The surface to be covered here mixes two kinds of chemistry. Aromatic and other nonpolar side chains want greasy partners and shelter from water, while basic side chains nearby want acids or hydrogen bonds. A good binder has to satisfy both without leaving gaps or forcing in too much bulk. The target is the protein component of ribonuclease P from Microcystis aeruginosa, a partner of the RNA that cuts precursor tRNAs. The binder is a nanobody, a single antibody domain that reaches its target mainly through three loops, CDR1, CDR2 and CDR3.

Every structure and every binding outcome below is a computer prediction; nothing has been measured in the laboratory.

Target sequence: MGLPQIHRLKHRQDFQAVYGTGKRYHGSHLTLISLEDSCPDAPGPSRFGISISKKVSKKAVVRNRLKRQIRAVIRELLPEIAAGWRGIIIIRPGAIECNYEHFLRELKQLLVKANIIHGH
Starting nanobody: QVQLQESGGGLVQAGGSLRLSCAASGTSVSTNVVGWYRQAPGKERELVASIYGIDRTYYADSVKGRFTISRDNAKNTVYLQMNSLKPEDTAVYYCAVLEMSPRDYTLIEDYWGQGTQVTVSS

Residues are counted straight along each chain, not by an antibody numbering scheme. In the starting model, the nanobody's Val33, Tyr52, Leu98, Met100 and Leu107 lie against a target patch that includes Gln16, Ala17, Tyr19 and Thr21. Its Tyr105 sits by the target's His11, Arg12 and Phe15, and its Glu109 pairs with the target's Lys55. Each trial changes the working design, meaning the best one so far.

## Trial 1: position 52

Does the ring in CDR2 need its hydroxyl? The mutation is tyrosine 52 to phenylalanine, and it scores level with the working design, which stays as it is. Tyr52 packs against the target's Gln16, Ala17 and Thr21. Phe52 covers the same three and also touches Gly20. The likely reason for the tie is that the aromatic ring does most of the work here and the hydroxyl adds little.

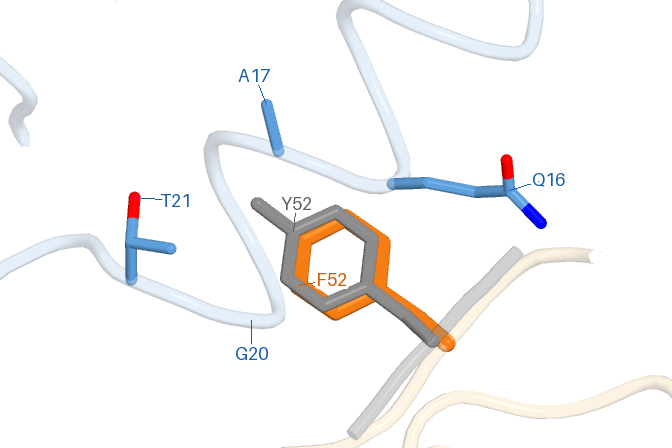
Tyrosine 52 to phenylalanine beside the target's Gln16, Ala17, Gly20 and Thr21; the old side chain is gray, the new one orange and the target's residues blue. Each close-up shows one of several predicted models, with close polar atoms joined by dashes; the text goes by what most predictions agree on, which may be fewer bonds.

## Trial 2: position 110

What does one extra carbon do for an acid in CDR3? With aspartate 110 to glutamate, the nanobody is a better predicted binder, and the mutation is carried forward. Asp110 makes only slight contact with the target's Arg24, whereas Glu110 forms a salt bridge with it. Probably the longer acid simply reaches the positive charge better. The nanobody's Thr106 also gains a hydrogen bond to the backbone of the target's Ile52.

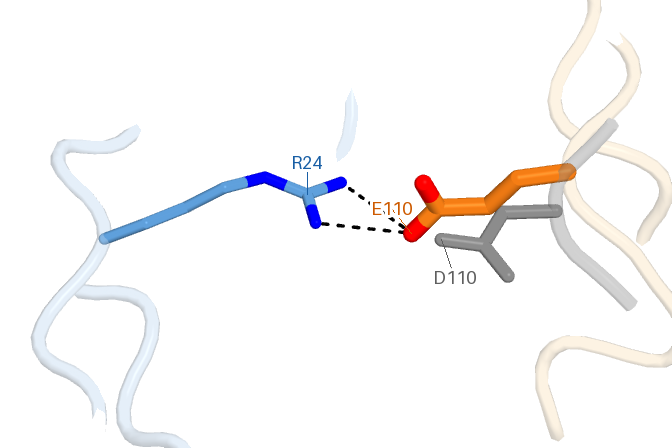
Aspartate 110 to glutamate, with the target's Arg24.

## Trial 3: position 107

How much does the leucine side chain in CDR3 matter? The mutation is leucine 107 to glycine; by the score it is neither superior nor inferior, so the working design keeps its leucine. Leu107 packs on the target's Tyr19, and its backbone hydrogen-bonds to Tyr19 and Ser51. Gly107 has only a faint contact with Ile52. The salt bridge from Glu109 to Lys55 goes too, as does a backbone hydrogen bond from Tyr105 to Tyr19. In return, Met100 reaches Phe15, and Thr106 packs on Ile50 and pairs backbone to backbone with Ile52. These gains may offset the losses, but the contacts do not settle it.

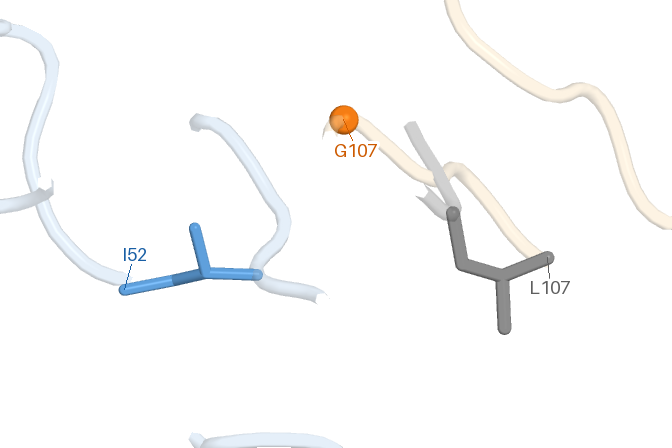
Leucine 107 to glycine near the target's Ile52, with the old binder laid onto the new pose.

## Trial 4: position 52 again

Can a small, charged side chain replace the CDR2 ring? Tyrosine 52 to aspartate is predicted to bind worse, and it is dropped. Tyr52 covers Gln16, Ala17 and Thr21 on the target; Asp52 keeps only Gln16. Val33 also loses its packing on Tyr19, though Met100 gains Phe15. A plausible reason is that a short acid cannot replace the nonpolar surface of an aromatic ring.

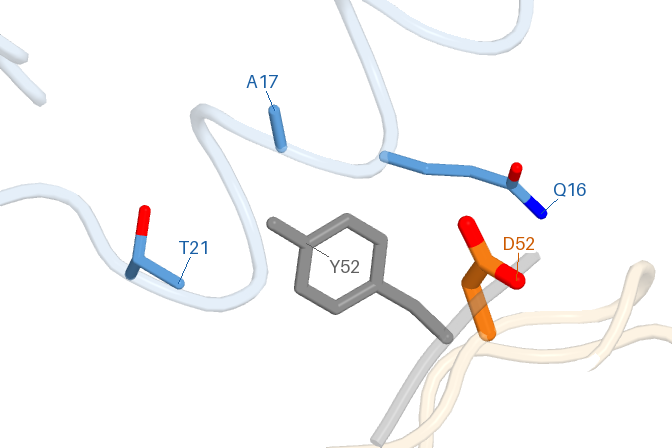
Tyrosine 52 to aspartate, with the target's Gln16, Ala17 and Thr21.

## Trial 5: positions 50, 58 and 109

What follows when two CDR2 positions and one in CDR3 change together? The mutations are serine 50 to tryptophan, tyrosine 58 to aspartate and glutamate 109 to asparagine. The triple mutant scores below the working design and is set aside.

Trp50 keeps Ser50's hydrogen bond to the backbone of the target's Gly20 and adds packing on Thr21. Asp58, however, hardly contacts Thr21, which Tyr58 had covered, and Asn109 gives up the salt bridge with Lys55. Tyr52 also lets go of Thr21, and Val33 of Tyr19. Tyr37 and Met100 gain contacts with Gly20 and Phe15. Losing a charge pair and greasy cover may explain the drop, but the trial cannot say which mutation is responsible.

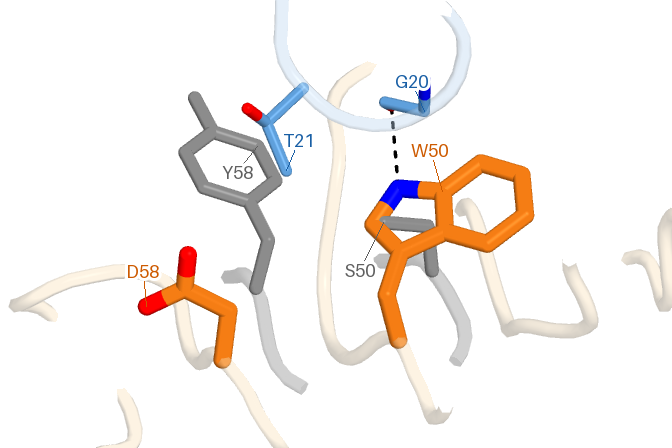
Serine 50 to tryptophan and tyrosine 58 to aspartate, beside the target's Gly20 and Thr21.

## Trial 6: position 33

Does a slightly larger greasy side chain suit CDR1? Valine 33 to isoleucine is superior by the score and joins the working design. The contacts give no simple account of this. Val33 packs on the target's Gln16 and Tyr19, while Ile33 is seen only against Tyr19, and Ser50 loses its packing on Gly20. On the other side, Met100 now packs on Phe15. One modest inference is that isoleucine's extra nonpolar surface suits the side of Tyr19.

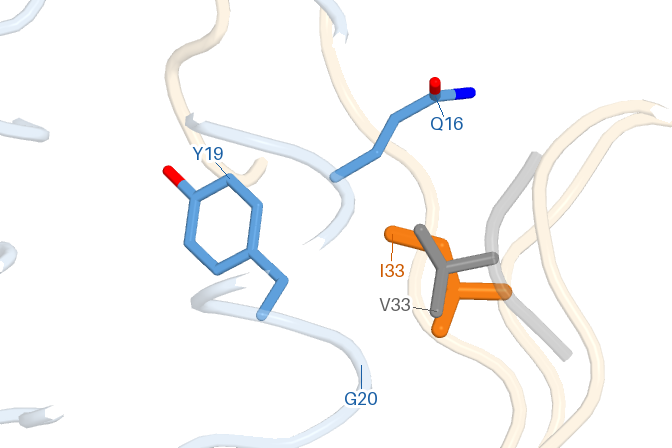
Valine 33 to isoleucine, with the target's Gln16, Tyr19 and Gly20.

## Trial 7: positions 50, 52 and 58

What if CDR2 is trimmed at three places at once? The mutations are serine 50 to glycine, tyrosine 52 to phenylalanine and tyrosine 58 to glycine. Together they score above the working design, and all three are kept.

The contact list does not explain the gain. Ser50's hydrogen bond to the backbone of Gly20 disappears, Tyr58's packing on Thr21 shrinks to almost nothing, and Thr106 loses its contacts with Ser51 and Ile52. Phe52 holds Gln16, Ala17 and Thr21, as Tyr52 did, and Ile33 regains Gln16. Trial 1 found the swap at 52 neutral by itself, so the benefit may lie in the glycines, though nothing here separates them.

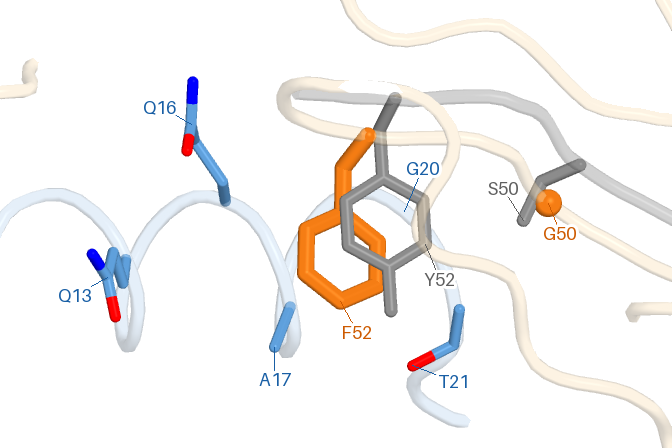
Serine 50 to glycine and tyrosine 52 to phenylalanine, near the target's Gln13, Gln16, Ala17, Gly20 and Thr21.

## Trial 8: position 50

Is there a use for a small side chain where CDR2 now has glycine? Glycine 50 to threonine makes a poorer predicted binder, so glycine remains. Gly50 only grazes the target's Gly20 and Thr21. Thr50 packs on Gly20, and Thr106 recovers its hydrogen bond to the backbone of Ile52, yet the score falls despite these added contacts. Perhaps the extra bulk fits poorly in a tight spot.

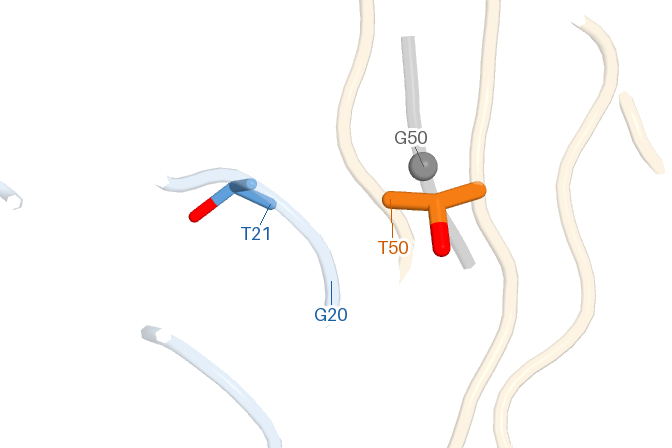
Glycine 50 to threonine, with the target's Gly20 and Thr21.

## Trial 9: position 105

Could an acid serve in place of the CDR3 tyrosine that lies near an arginine? With tyrosine 105 to aspartate, the nanobody is predicted to bind far worse, and the mutation is rejected. Tyr105 packs on the target's Arg12 and Phe15, and its backbone hydrogen-bonds to Tyr19. Asp105 touches only Phe15, and the whole pose shifts. Glu109 trades its salt bridge with Lys55 for contacts with Ser53, and Met100 leaves Gln16. The likely loss is the broad aromatic surface, which a short acid cannot supply.

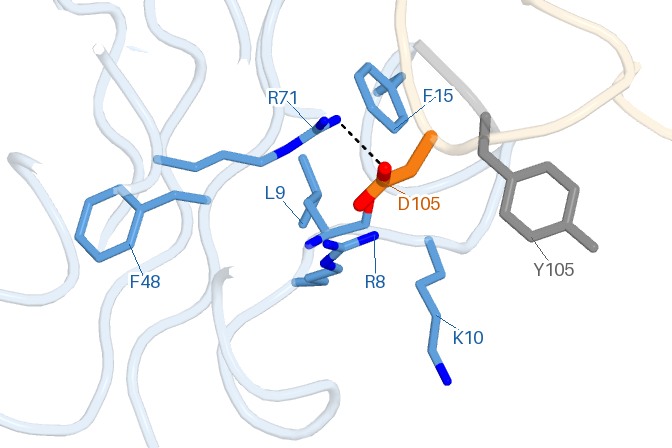
Tyrosine 105 to aspartate, the old binder laid onto the new pose, with the target's Arg8, Leu9, Lys10, Phe15, Phe48 and Arg71.

## Trial 10: position 98

Will a polar side chain do in place of leucine in CDR3? Leucine 98 to asparagine is inferior by the score, and the working design is unchanged. Leu98 packs on the target's Tyr19; Asn98 makes only glancing contact with Tyr19 and Arg24. Tyr37 gains a hydrogen bond to Arg24 and Thr106 packs on Ile52, but neither rescues the score. Asparagine probably makes a weaker partner for the aromatic ring because it is polar.

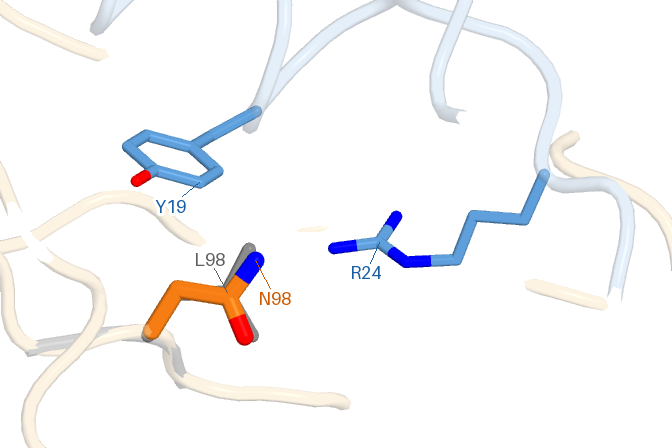
Leucine 98 to asparagine, with the target's Tyr19 and Arg24.

## Trial 11: position 56

Does the edge of CDR2 need its charged side chain? The mutation here is arginine 56 to tyrosine, and the two versions are predicted to bind about equally well, so arginine stays. Arg56 hydrogen-bonds to the target's Gln13, while Tyr56 packs against the same residue. One kind of contact seems to stand in for the other.

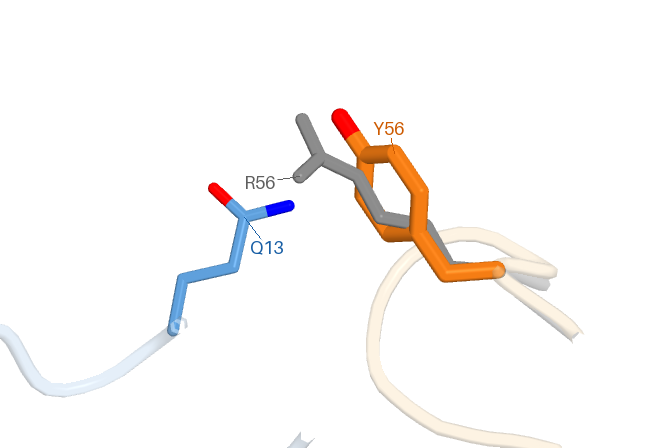
Arginine 56 to tyrosine, with the target's Gln13.

## Trial 12: position 33 again

Can CDR1 trade grease for a hydrogen bond? Isoleucine 33 to glutamine scores far below the working design and goes no further. Ile33 packs on the target's Gln16 and Tyr19. Gln33 does hydrogen-bond to the backbone of Gln16, but it loses Tyr19. Phe52 lets go of Ala17 and Thr21, and Met100 of Phe15, while Tyr37 picks up Gly20. The likely cost is a polar group placed where the surroundings favor a nonpolar one.

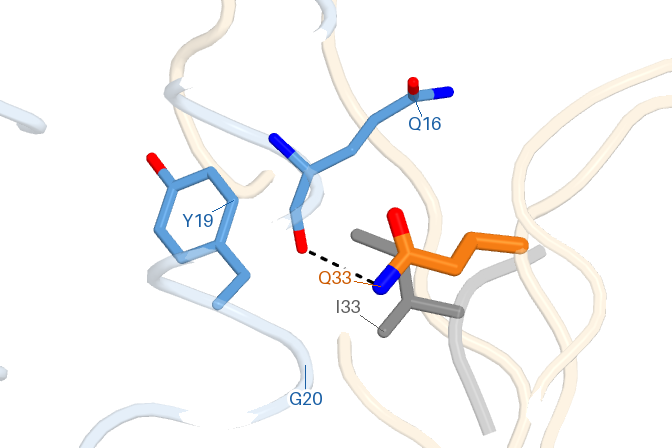
Isoleucine 33 to glutamine, with the target's Gln16, Tyr19 and Gly20.

## Trial 13: positions 33, 50 and 100

What becomes of the interface when three positions turn more polar together? The mutations are isoleucine 33 to serine, glycine 50 to histidine and methionine 100 to glutamine. The result is a far poorer predicted binder, and none is kept. Before the change, Ile33 packs on Gln16 and Tyr19, and Met100 on Arg12, Phe15, Gln16 and Tyr19. Afterward the model offers no arrangement worth trusting, so new contacts cannot be read. Loss of greasy surface is a fair suspicion, but the blame cannot be divided among the three.

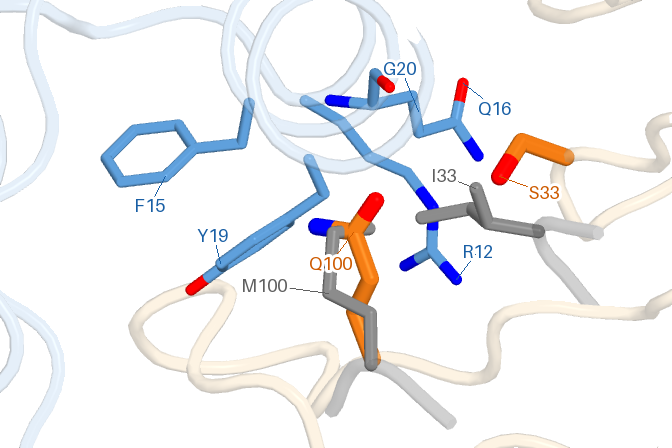
Isoleucine 33 to serine and methionine 100 to glutamine, with the target's Arg12, Phe15, Gln16, Tyr19 and Gly20.

## Trial 14: position 105 again

What if the CDR3 tyrosine loses its side chain altogether? Tyrosine 105 to glycine is far inferior by the score, and tyrosine is retained. The packing on Arg12 and Phe15 falls to a trace beside Phe15, the backbone hydrogen bond to Tyr19 is gone, and the pose shifts. Glu109 gains a hydrogen bond to Ser53. As with aspartate, the missing aromatic surface is the probable cause.

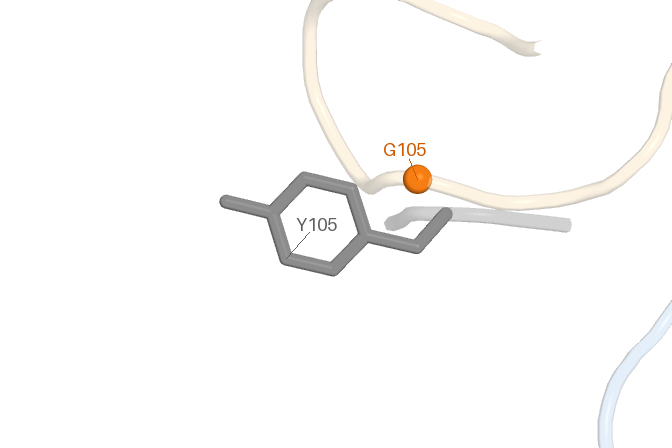
Tyrosine 105 to glycine, with the old binder laid onto the new pose; no target residue is close enough to be drawn.

## Trial 15: position 50 again

Would a large aromatic at the CDR2 glycine add useful cover? Glycine 50 to phenylalanine is predicted to bind much worse, and it is discarded. Phe50 does pack on the target's Gly20 and Thr21, and Thr106 on Ile52, but Phe52 loses its own hold on Thr21. The new ring may be too bulky and crowd out its neighbor.

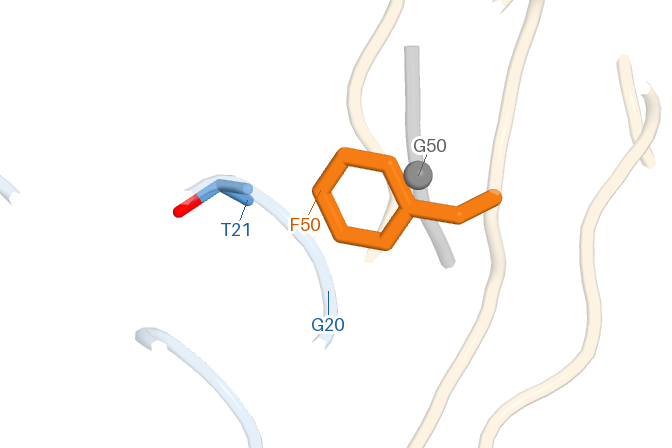
Glycine 50 to phenylalanine, with the target's Gly20 and Thr21.

## Trial 16: positions 52, 100 and 105

How does the design respond to changes in both CDR2 and CDR3? The mutations are phenylalanine 52 to tyrosine, methionine 100 to glutamine and tyrosine 105 to glycine. This version scores far below the working design, which stands.

Tyr52 keeps Gln16 and Ala17 but not Thr21. Gln100 hydrogen-bonds to Arg12 and Gln16, yet no longer packs on Phe15 or Tyr19. Gly105 has only faint contacts left. The loss of Tyr105 is enough to expect a large drop, since trial 14 shows one for that mutation alone; what the glutamine adds remains unknown.

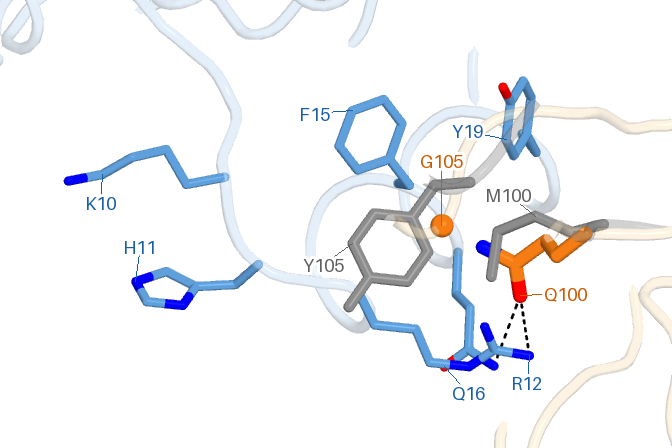
Methionine 100 to glutamine and tyrosine 105 to glycine, with the target's Lys10, His11, Arg12, Phe15, Gln16 and Tyr19.

## Trial 17: position 52, hydroxyl restored

Does the hydroxyl matter now that its surroundings have changed? Phenylalanine 52 to tyrosine leaves the score about where it was, and phenylalanine stays. Both rings pack on the target's Gln16, Ala17 and Thr21. This agrees with trial 1: the ring appears to count, and the hydroxyl hardly at all.

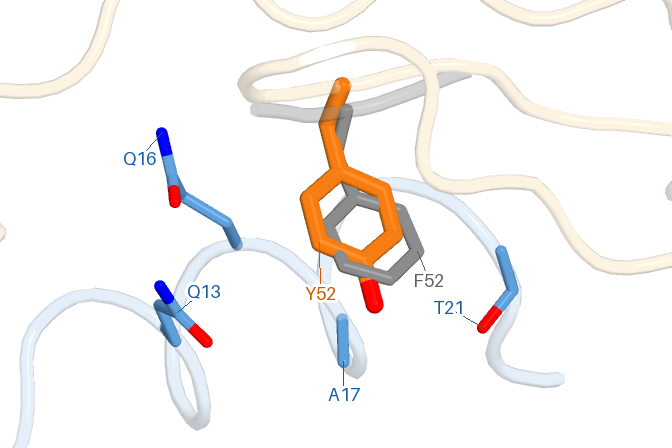
Phenylalanine 52 to tyrosine, with the target's Gln13, Gln16, Ala17 and Thr21.

## Trial 18: position 107 again

Can the CDR3 leucine give way to a larger ring? Leucine 107 to phenylalanine is predicted to bind far worse, and leucine is kept. Leu107 packs on the target's Tyr19, and its backbone hydrogen-bonds to Tyr19 and Ser51. With Phe107 the model settles on no reliable pose, so the replacement contacts are unknown. Excess size is a reasonable guess, given that glycine was tolerated here in an earlier version.

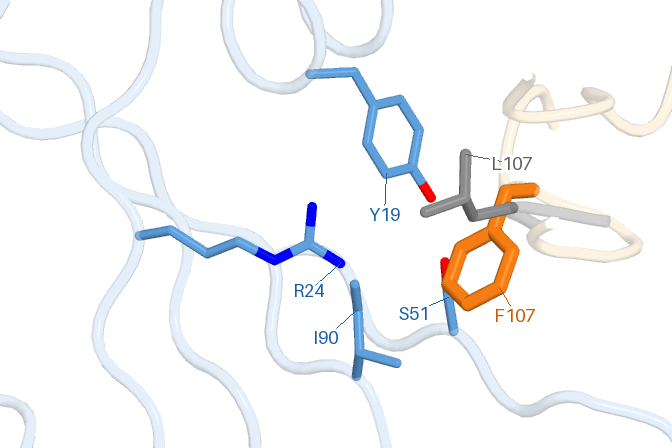
Leucine 107 to phenylalanine, with the target's Tyr19, Arg24, Ser51 and Ile90.

## The best design and what this target wants

The overall best is the working design from trial 7. It differs from the start by isoleucine 33, glycine 50, phenylalanine 52, glycine 58 and glutamate 110. It scores far above the starting nanobody, and its modelled interface is a confident one.

Best design: QVQLQESGGGLVQAGGSLRLSCAASGTSVSTNIVGWYRQAPGKERELVAGIFGIDRTGYADSVKGRFTISRDNAKNTVYLQMNSLKPEDTAVYYCAVLEMSPRDYTLIEEYWGQGTQVTVSS

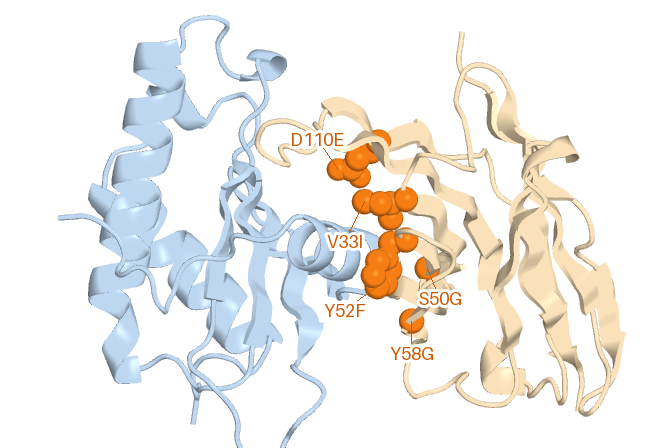
The whole complex, target pale blue and nanobody pale orange, with the side chains that differ from the start as orange spheres.

The predictions favor a greasy core around the target's Tyr19. Position 33 does best with isoleucine and suffers badly with glutamine, and leucine at 98 beats asparagine. Position 52 wants an aromatic ring to cover Gln16, Ala17 and Thr21; phenylalanine and tyrosine serve equally, while aspartate does not. Tyrosine at 105, beside Arg12 and Phe15, looks hardest to replace, since aspartate and glycine both cost a great deal. Methionine 100 touches much of the same patch, but it was changed only alongside other residues, so its own worth is unproven.

Charge matters at the rim. Glutamate at 110 is favored over aspartate and pairs with Arg24. Glutamate 109 pairs with Lys55, but its value is less certain: asparagine was tried only in a group, and trial 3 lost the salt bridge without a lower score. At 56, arginine and tyrosine both satisfy Gln13.

Bulk is the thing to watch. Glycine at 50 is preferred to threonine and, by a wide margin, to phenylalanine, even though both add contacts. At 107, leucine is a safe choice and phenylalanine is not. Glycine 58 arrived with two other mutations, so its part stays open. The predictions, then, favor nonpolar side chains around Tyr19, an aromatic at 52 and at 105, an acid long enough to reach Arg24, and no added bulk beside Gly20.